Side-chain changes in a minibinder against BtuD

Target, the vitamin B12 import ATP-binding protein BtuD: MSAQPLLYLHNVSVAGRLSSVTVRCRPGELVHIIGPNGAGKSTLLALMAGLQPGDGEALLLGQAIAAWSARDLARVRAYLPQQHSALALMPVFQYLQLHQPSHSDAESVDAVVQQLAERLSLADKLRRPLTQLSGGEWQRVRLAAVLLQVWPTLNPSARLLLLDEPAASLDIAQRVALDALLAELCRAGVAVIASGHDLNHTLHHADRVWLMARGELMAQGATADVMQPEALSPVFGVAFTRYALDGRHWMLAQQE

Starting design, a 64-residue minibinder: MSEVERKVKRFVELFLRLNPDATEEEIRQFYDLLLENFRIMGADVTDKIKGMLPEIVKEYRRRQ

Predicted complex (target, then binder):
Amino acid sequence: MSAQPLLYLHNVSVAGRLSSVTVRCRPGELVHIIGPNGAGKSTLLALMAGLQPGDGEALLLGQAIAAWSARDLARVRAYLPQQHSALALMPVFQYLQLHQPSHSDAESVDAVVQQLAERLSLADKLRRPLTQLSGGEWQRVRLAAVLLQVWPTLNPSARLLLLDEPAASLDIAQRVALDALLAELCRAGVAVIASGHDLNHTLHHADRVWLMARGELMAQGATADVMQPEALSPVFGVAFTRYALDGRHWMLAQQE
Amino acid sequence: MSEVERKVKRFVELFLRLNPDATEEEIRQFYDLLLENFRIMGADVTDKIKGMLPEIVKEYRRRQ
């Protein structure tokens, strides 16, 4: 019995940005995309979201991403792009409403909005205009919005959450809360593909890793197999040592 | 009118109601954010939709 991938990319390219990327993702997997700035992580996420055209094959649930209707795509996946500054006089609750799943009833939406707001420390901010949010509060609002779109109790069609550096501007407690929310999604069968640059967080949380450099896939596989100094050091230009402490592995950069 | 066009109109009208003193720049900034969110969600943000703001605002203000 073979597991059918949720997402399959075969020889995907984007001129000047991505070269011949082949990867797959299964339902409920947590995948981290890692690599230096400019490696193509954001372009790859945008392509998987259906917002960046490319060459090659890109299939979601066995169908070319480019062939999905906008409506059906929005039911199946959510996408958090890299943060852009956005100033609007819209209250937080209105921004979240943009992202509620189609055909969800108001009571169920309100319950999930309240839950997400509490867990992301936004409960007292729902009526606040977006212009009055700190950068970190805005990031948490953006996270709440994409989580609402794919939240399993509201959206049984949800399959995929794509996150470009979702932990940016989060403190430690907020990153722990995000990790718990993403783990809930993965347990419900929603795959999560997130970019980031905290190698120890990746080592401890990701199921699989896609290591990128210069628009190319340098390594992919189970986290333990990819997160090795031999793979990471050439990509980041830094000597790494991996060691075990308290039953966990840690990746440290050598300072000299 | 398409479903995306109706949603755009609805959210702009709500913004204007909640922000009666918004400047033209603030209205434009809101519209840019709104359309970017629809695009990210996968909605087809057409050239017609990109140009709708002046008429929505004009019609809303006439009704006030």
């Amino acid at each position: 019995m073979s597991a059918q991938p949720l997402l399959y990319l075969h020889n995907v390219s984007v001129a000047g940005r991505l070269s011949s990327v082949t990867v797959r993702c299964r339902p409920g997997e947590l995948v981290h995309i890692i690599g230096p700035n400019g490696a193509g992580k954001s372009t790859l996420l945008a392509l998987m979201a259906g917002l960046q055209p490319g060459d090659g094959e890109a299939l979601l649930l066995g169908q070319a991403i480019a062939a999905w209707s906008a409506r059906d795509l929005a039911r199946v996946r959510a996408y958090l792009p890299q943060q852009h500054s956005a100033l609007a006089l819209m209250p937080v609750f209105q921004y979240l409403q943009l992202h509620q799943p189609s055909h969800s009833d108001a009571e169920s939406v309100d319950a999930v909005v309240q839950q997400l707001a509490e867990r992301l420390s936004l409960a007292d901010k729902l009526r606040r205009p977006l212009t009055q949010l700190s950068g970190g509060e805005w990031q948490r609002v953006r996270l709440a919005a994409v989580l609402l779109q794919v939240w399993p109790t509201l959206n049984p069609s949800a399959r995929l959450l794509l996150l470009d550096e979702p932990a940016a501007s989060l403190d430690i407690a907020q990153r722990v809360a995000l990790d718990a929310l993403l783990a809930e999604l993965c347990r419900a069968g929603v795959a999560v593909i997130a970019s980031g640059h905290d190698l120890n967080h990746t080592l401890h949380h990701a199921d699989r890793v896609w290591l990128m450099a210069r628009g190319e896939l340098m390594a992919q596989g189970a986290t333990a197999d990819v997160m090795q100094p031999e793979a990471l050091s050439p990509v980041f230009g830094v000597a790494f040592t991996r060691y075990a402490l308290d039953g966990r592995h840690w990746m440290l950069a050598q300072q000299e | 009118m398409s479903e995306v066009e109706r949603k755009v109109k609805r959210f702009v009208e709500l913004f204007l109601r909640l922000n009666p003193d918004a400047t033209e720049e603030e209205i434009r900034q809101f519209y840019d954010l709104l359309l970017e969110n629809f695009r990210i969600m996968g909605a087809d943000v057409t050239d017609k939709i990109k140009g709708m703001l002046p008429e929505i605002v004009k019609e809303y203000r006439r009704r006030q």

The site on BtuD centered on a largely nonpolar loop, L87 to P91, and the following helix, which carried F93, Q94, Y95, L98 and H99. A strand bearing R77 and Y79 bordered it. The binder met this surface with two helices and the loop between them. Structures and contacts were modelled, and each verdict on whether a change helped, hurt or left binding alone came from computation, with nothing measured.

The first candidate, F38L in binder helix 2, ranked far higher than the start and became the working design. Leucine lay against target L98, as phenylalanine had. Elsewhere, binder K7 gained a hydrogen bond to the backbone of that residue, and binder L33 and N37 reached target A88 and H99, respectively. The smaller side chain may have let both helices settle closer.

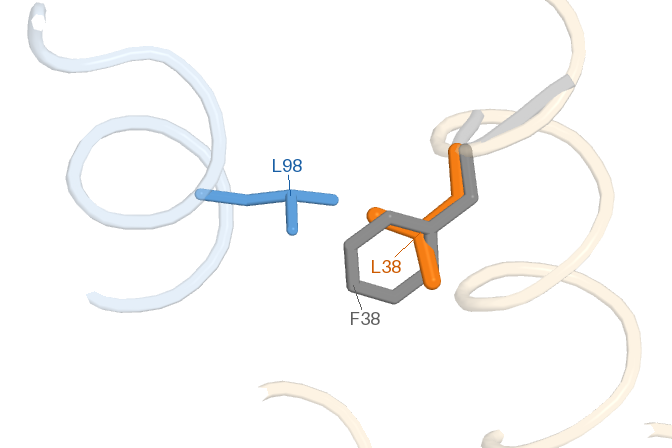
F38L beside target L98, with the old side chain in gray, the new one in orange and the target in blue. These views use one predicted model apiece and draw its polar contacts as dashes; the description keeps to bonds found in a majority of the models.

With F30I, also in helix 2, computed binding went down. Isoleucine kept the contact with target M90 and added A88, but binder F11 shifted from target Q97 to M90, and binder L38 lost target L98. The ring may have helped hold the neighboring side chains in place, and it was retained.

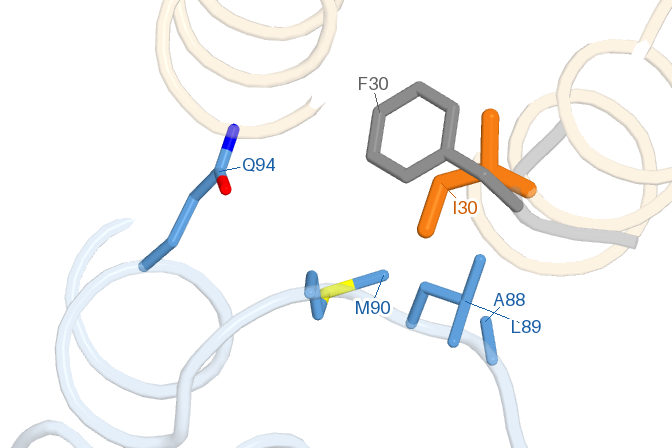
F30I with target A88, L89, M90 and Q94.

L18V, at the end of helix 1, weakened the modelled interaction and was dropped. Both side chains touched target P91, so the contacts did not explain the loss. Valine's shorter reach or lower helix propensity could have contributed.

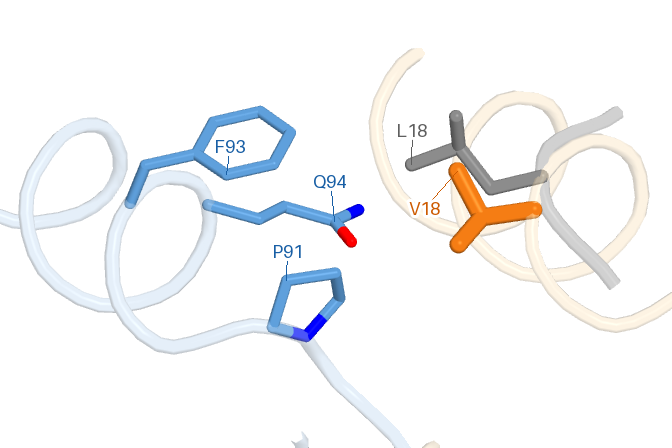
L18V with target P91, F93 and Q94.

E26T+R39F+M41R, all in helix 2, ranked far lower. Previously, binder E26 had rested on target L89, and R39 had grazed target L51. Binder M41 had lain against target L98 and H99, with its backbone hydrogen bonded to target R77. The candidate could not be placed reliably, so its contacts were unknown, and no single change could be blamed.

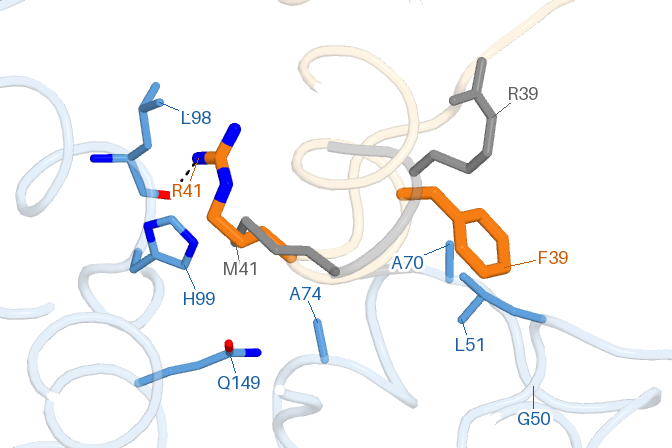
M41R and R39F with target residues including L51, A74, L98 and H99.

M41A alone sent computed binding sharply down. Alanine still touched target H99 but lost L98, and its backbone hydrogen bond moved from target R77 to Q149. Binder K7, N37 and I40 also lost contacts. Methionine's long nonpolar chain appeared to anchor this end of helix 2, and it stayed.

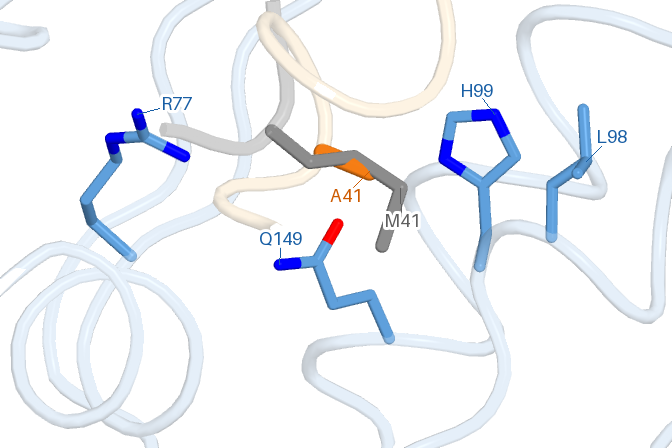
M41A with target R77, L98, H99 and Q149.

F15Y+L18Y+A22G underperformed by a wide margin in silico. In helix 1, position 15 gave up target L89 for a glancing contact with A88, and position 18 moved from target P91 to Q94. Binder loop position 22 had no consistent target contact before or after. The more polar tyrosines may have suited the target's nonpolar loop poorly, although glycine could also have loosened the binder.

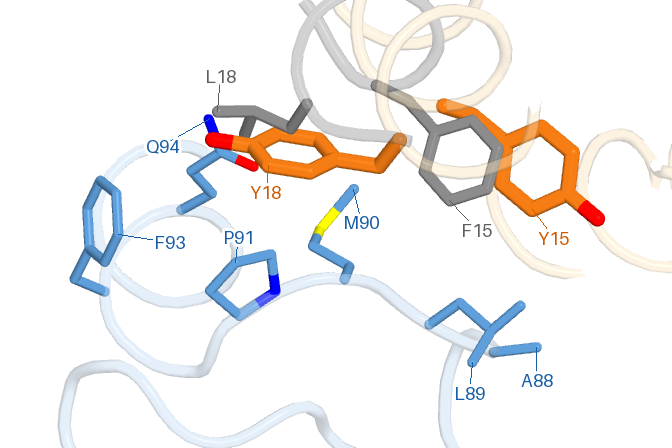
L18Y and F15Y with target A88 to P91, F93 and Q94.

After K7Y in helix 1, the modelled interaction was much weaker. Lysine had lain along target L98 and hydrogen bonded to its backbone, a combination that a rigid ring would probably struggle to reproduce. The candidate gave no dependable binding arrangement against which to check that idea.

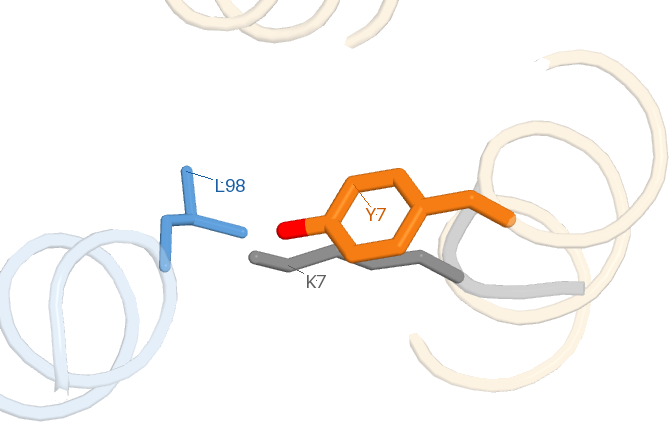
K7Y with target L98.

The next candidate, F11Y+F15Y+A43K, ranked far below the working design. Binder F11 had contacted target Q94, Q97 and L98, F15 had met target L89, and loop residue A43 had brushed target A70. The new complex was too uncertain to interpret. Burying tyrosine hydroxyls was a plausible cost, but it could not be separated from the added lysine.

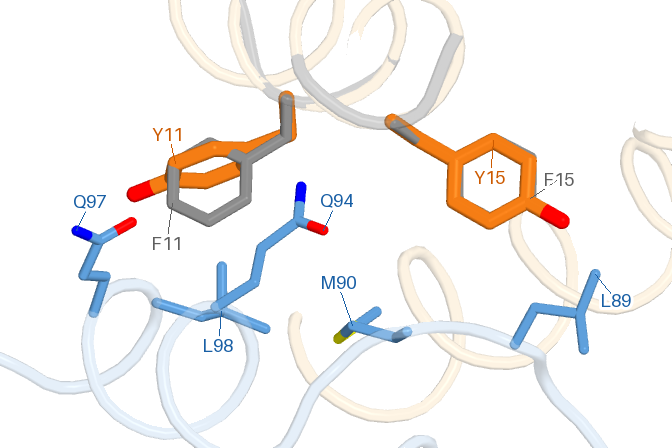
F11Y and F15Y laid onto the earlier design's pose, with target L89, M90, Q94, Q97 and L98.

L38W was computed to be strongly unfavorable. Tryptophan still touched target L98, but binder K7 lost its hydrogen bond to that residue's backbone. The bond had also been absent with phenylalanine at 38, suggesting that aromatic bulk here held helix 1 away from the target. Leucine remained.

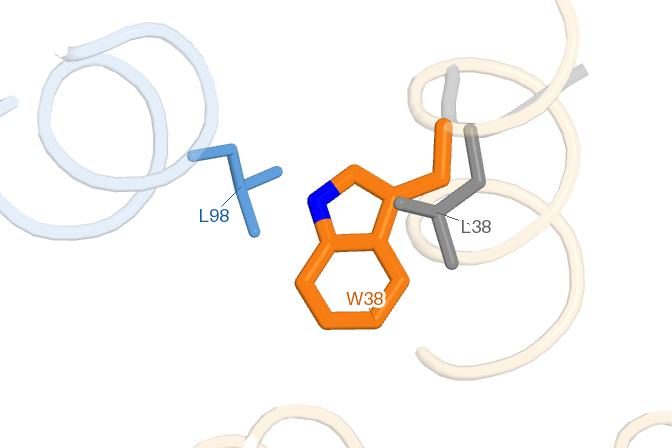
L38W with target L98.

F11L+N37E+M41Q lowered computed binding and was set aside. Binder L11 kept target L98 but lost Q94 and Q97. In helix 2, E37 kept the hydrogen bond to target Y95 and added one to H84, while losing contact with H99. Binder Q41 hydrogen bonded to the backbone of target L98, but the link to target R77 disappeared. These mixed shifts left each change's share unresolved.

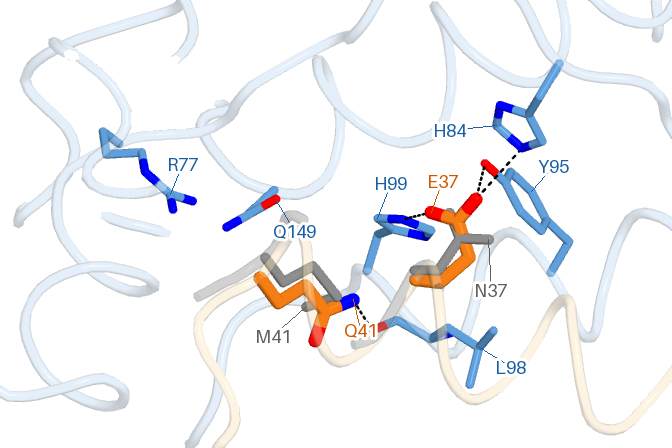
M41Q and N37E with target R77, H84, Y95, L98, H99 and Q149.

E3R+L14P+F15Y, all in helix 1, greatly weakened the modelled interaction. Position 3 traded a faint contact with target R71 for one with S102, proline only skimmed target Q94 where leucine had rested against it, and tyrosine kept target L89. Binder M41 lost its backbone bond to target R77. Proline tends to disrupt helices and was a likely cause, though it was not tested alone.

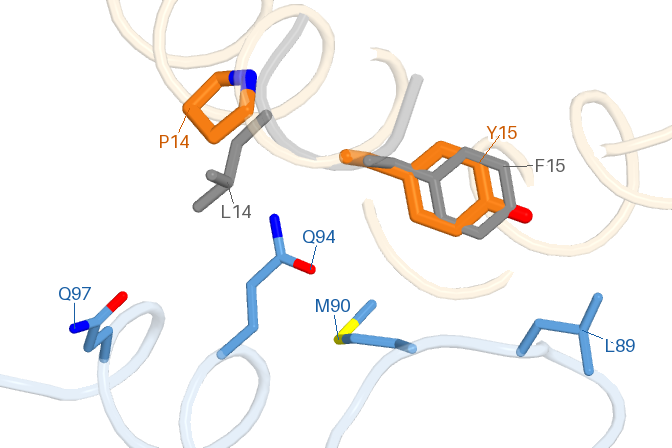
F15Y and L14P with target L89, M90, Q94 and Q97.

E26Q left computed binding essentially unchanged. Glutamine lay against target L89 just as glutamate had, which suggested that the charge mattered little at this position early in helix 2. The working design kept E26.

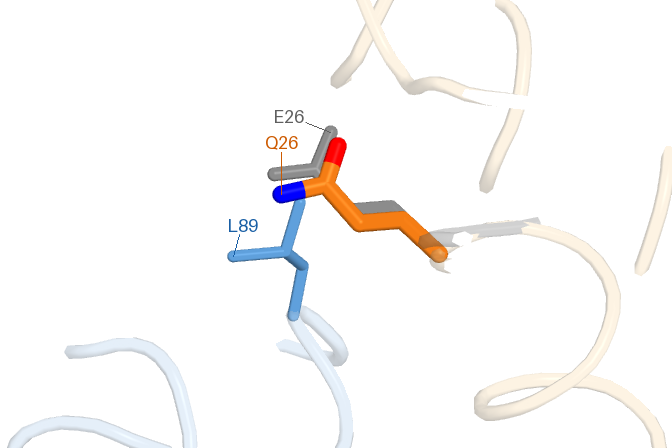
E26Q with target L89.

L33V, in the middle of helix 2, ranked lower. Valine contacted target S85 and L87 in place of A88 and M90. New contacts appeared elsewhere, but binder F11 lost target Q97 and its backbone bond to target Q94, and binder L18 lost target P91. The shorter, branched side chain seemed to alter how the whole binder sat.

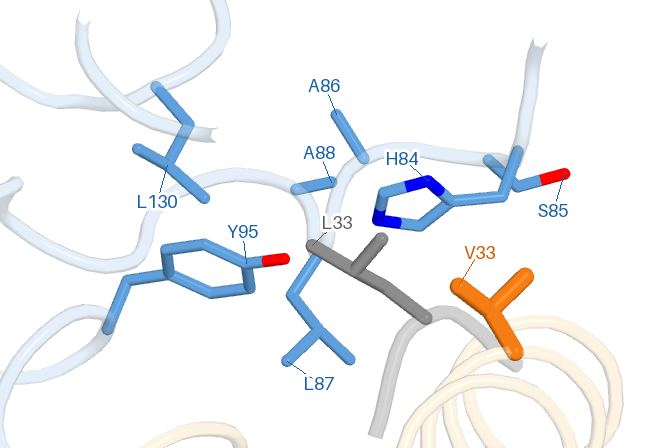
L33V with target H84 to A88, Y95 and L130.

N37E on its own outperformed the working design in silico and was carried forward with F38L. Glutamate preserved asparagine's contacts with target Y95, L98 and H99, including the hydrogen bond to Y95, and added a hydrogen bond to H99. Binder L18 also reached target F93. A longer side chain ending in a carboxylate plausibly suited the tyrosine and histidine donors. The earlier loss with F11L+N37E+M41Q therefore probably came from the accompanying changes.

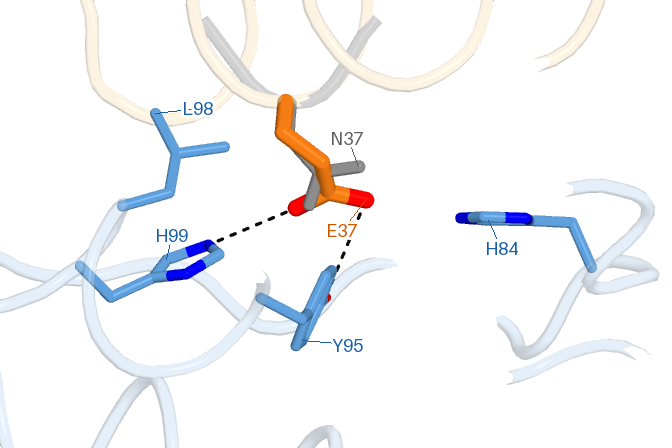
N37E with target H84, Y95, L98 and H99.

With E37D, computed binding fell steeply. Aspartate still hydrogen bonded to target Y95 and H99, but it no longer touched L98, and binder L33 lost target M90. Since the charge was the same, reach and geometry seemed responsible. The similarly short asparagine had touched target L98, so the difficulty may have lain in bridging both donors while keeping that contact.

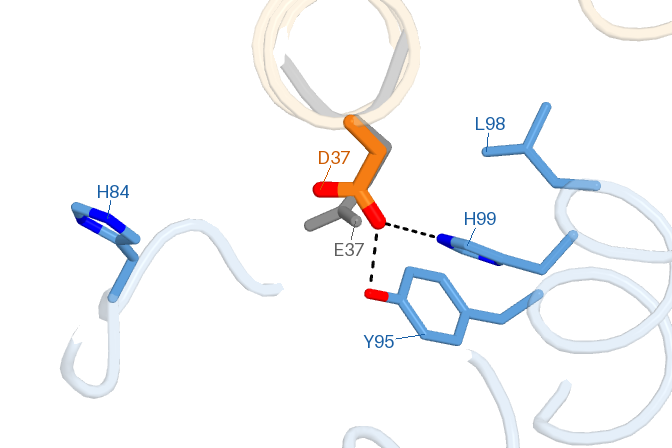
E37D with target H84, Y95, L98 and H99.

M41T was computed to be unfavorable. Threonine kept the backbone bond to target R77 and the contact with H99, and it added a backbone bond to target Q149. Like alanine, it failed to reach target L98, which again pointed to the value of methionine's nonpolar length.

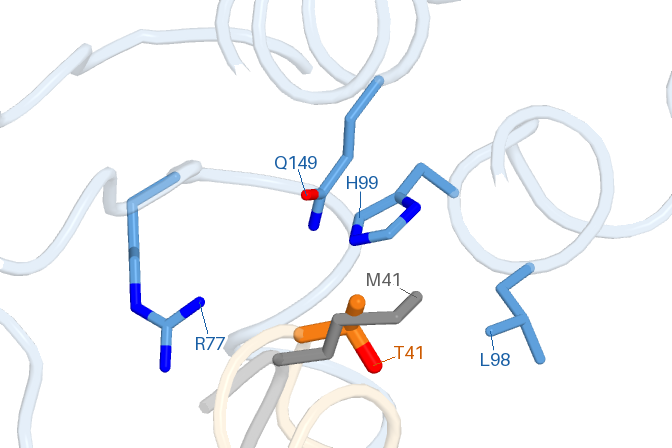
M41T with target R77, L98, H99 and Q149.

F11M+N19H+E26D strengthened the modelled interaction and became the working design. Binder M11 kept target Q94 and L98 while releasing Q97. In the binder loop, H19 lay against target L89 and hydrogen bonded to its backbone, restoring a link that N19 had made at the start but that had since faded. Binder D26 stayed on target L89, E3 gained a hydrogen bond to target S102, and F30 reached target Q94. The firmer loop contact may have helped, but none of these changes was isolated.

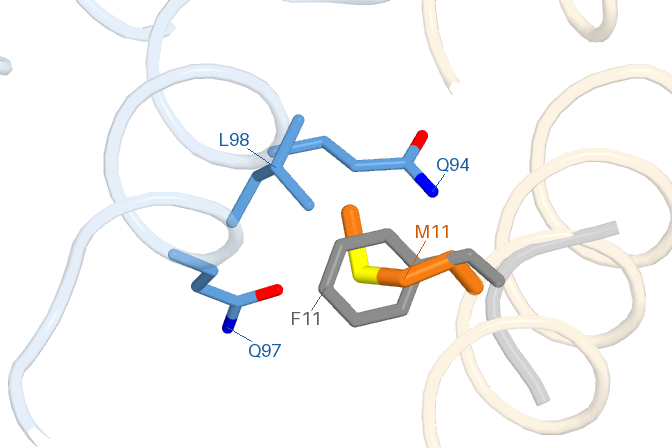
F11M with target Q94, Q97 and L98.

L33Q underperformed in silico and was not kept. Glutamine hydrogen bonded to the backbones of target L87 and A88 but lost M90, and binder E3 lost its bond to target S102. Valine had also lost target M90, so the new polar bonds apparently did not make up for leucine's nonpolar fit.

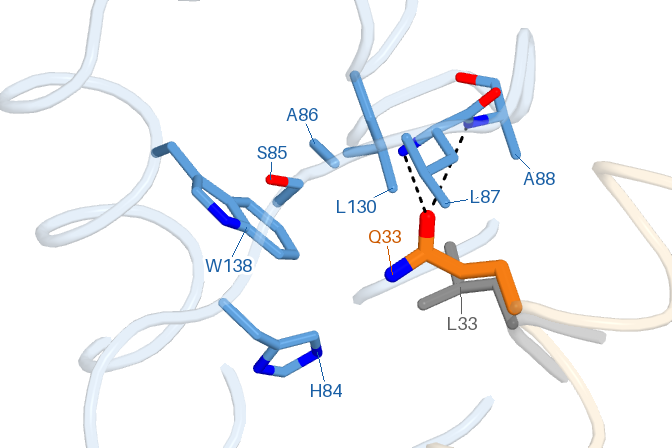
L33Q with target H84 to A88, L130 and W138.

The best design overall carried F11M+N19H+E26D+N37E+F38L. It ranked far higher than the start, and its interface was predicted with confidence.

Final sequence: MSEVERKVKRMVELFLRLHPDATEEDIRQFYDLLLEELRIMGADVTDKIKGMLPEIVKEYRRRQ

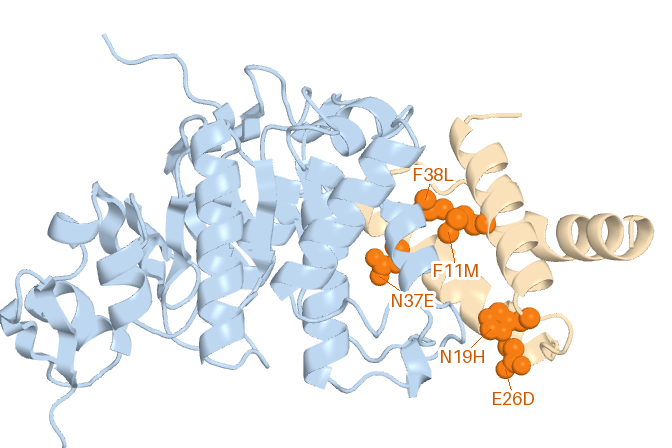
The final complex, with the target in pale blue, the binder in pale orange and side chains that differ from the start as orange spheres.

The predictions favored a binder that surrounded target L98 with well-sized, mostly aliphatic side chains. That meant leucine at binder position 38, where aromatics did much worse, and methionine at 41, where shorter residues lost contact. It also meant lysine at 7, which reached the target backbone. Binder L34 and M11 completed this patch, although methionine at 11 was favored only as part of a combined change. At position 37, glutamate did best, bridging target Y95 and H99 while still touching L98.

Along the target's L87 to P91 loop, the predictions favored nonpolar cover from binder L18, F30 and L33. Binder F15 and the backbone-directed hydrogen bond from H19 belonged to the best design but were never tested singly, and position 26 tolerated losing its charge. The changes to avoid were aromatics at 7 or 38, aspartate at 37, short side chains at 41, the beta-branched replacements tried at 18, 30 and 33, and glutamine at 33. Combinations that put tyrosine or proline into helix 1 also ranked far lower. Added hydrogen bonds tended to accompany better computed binding only where the main nonpolar contacts survived.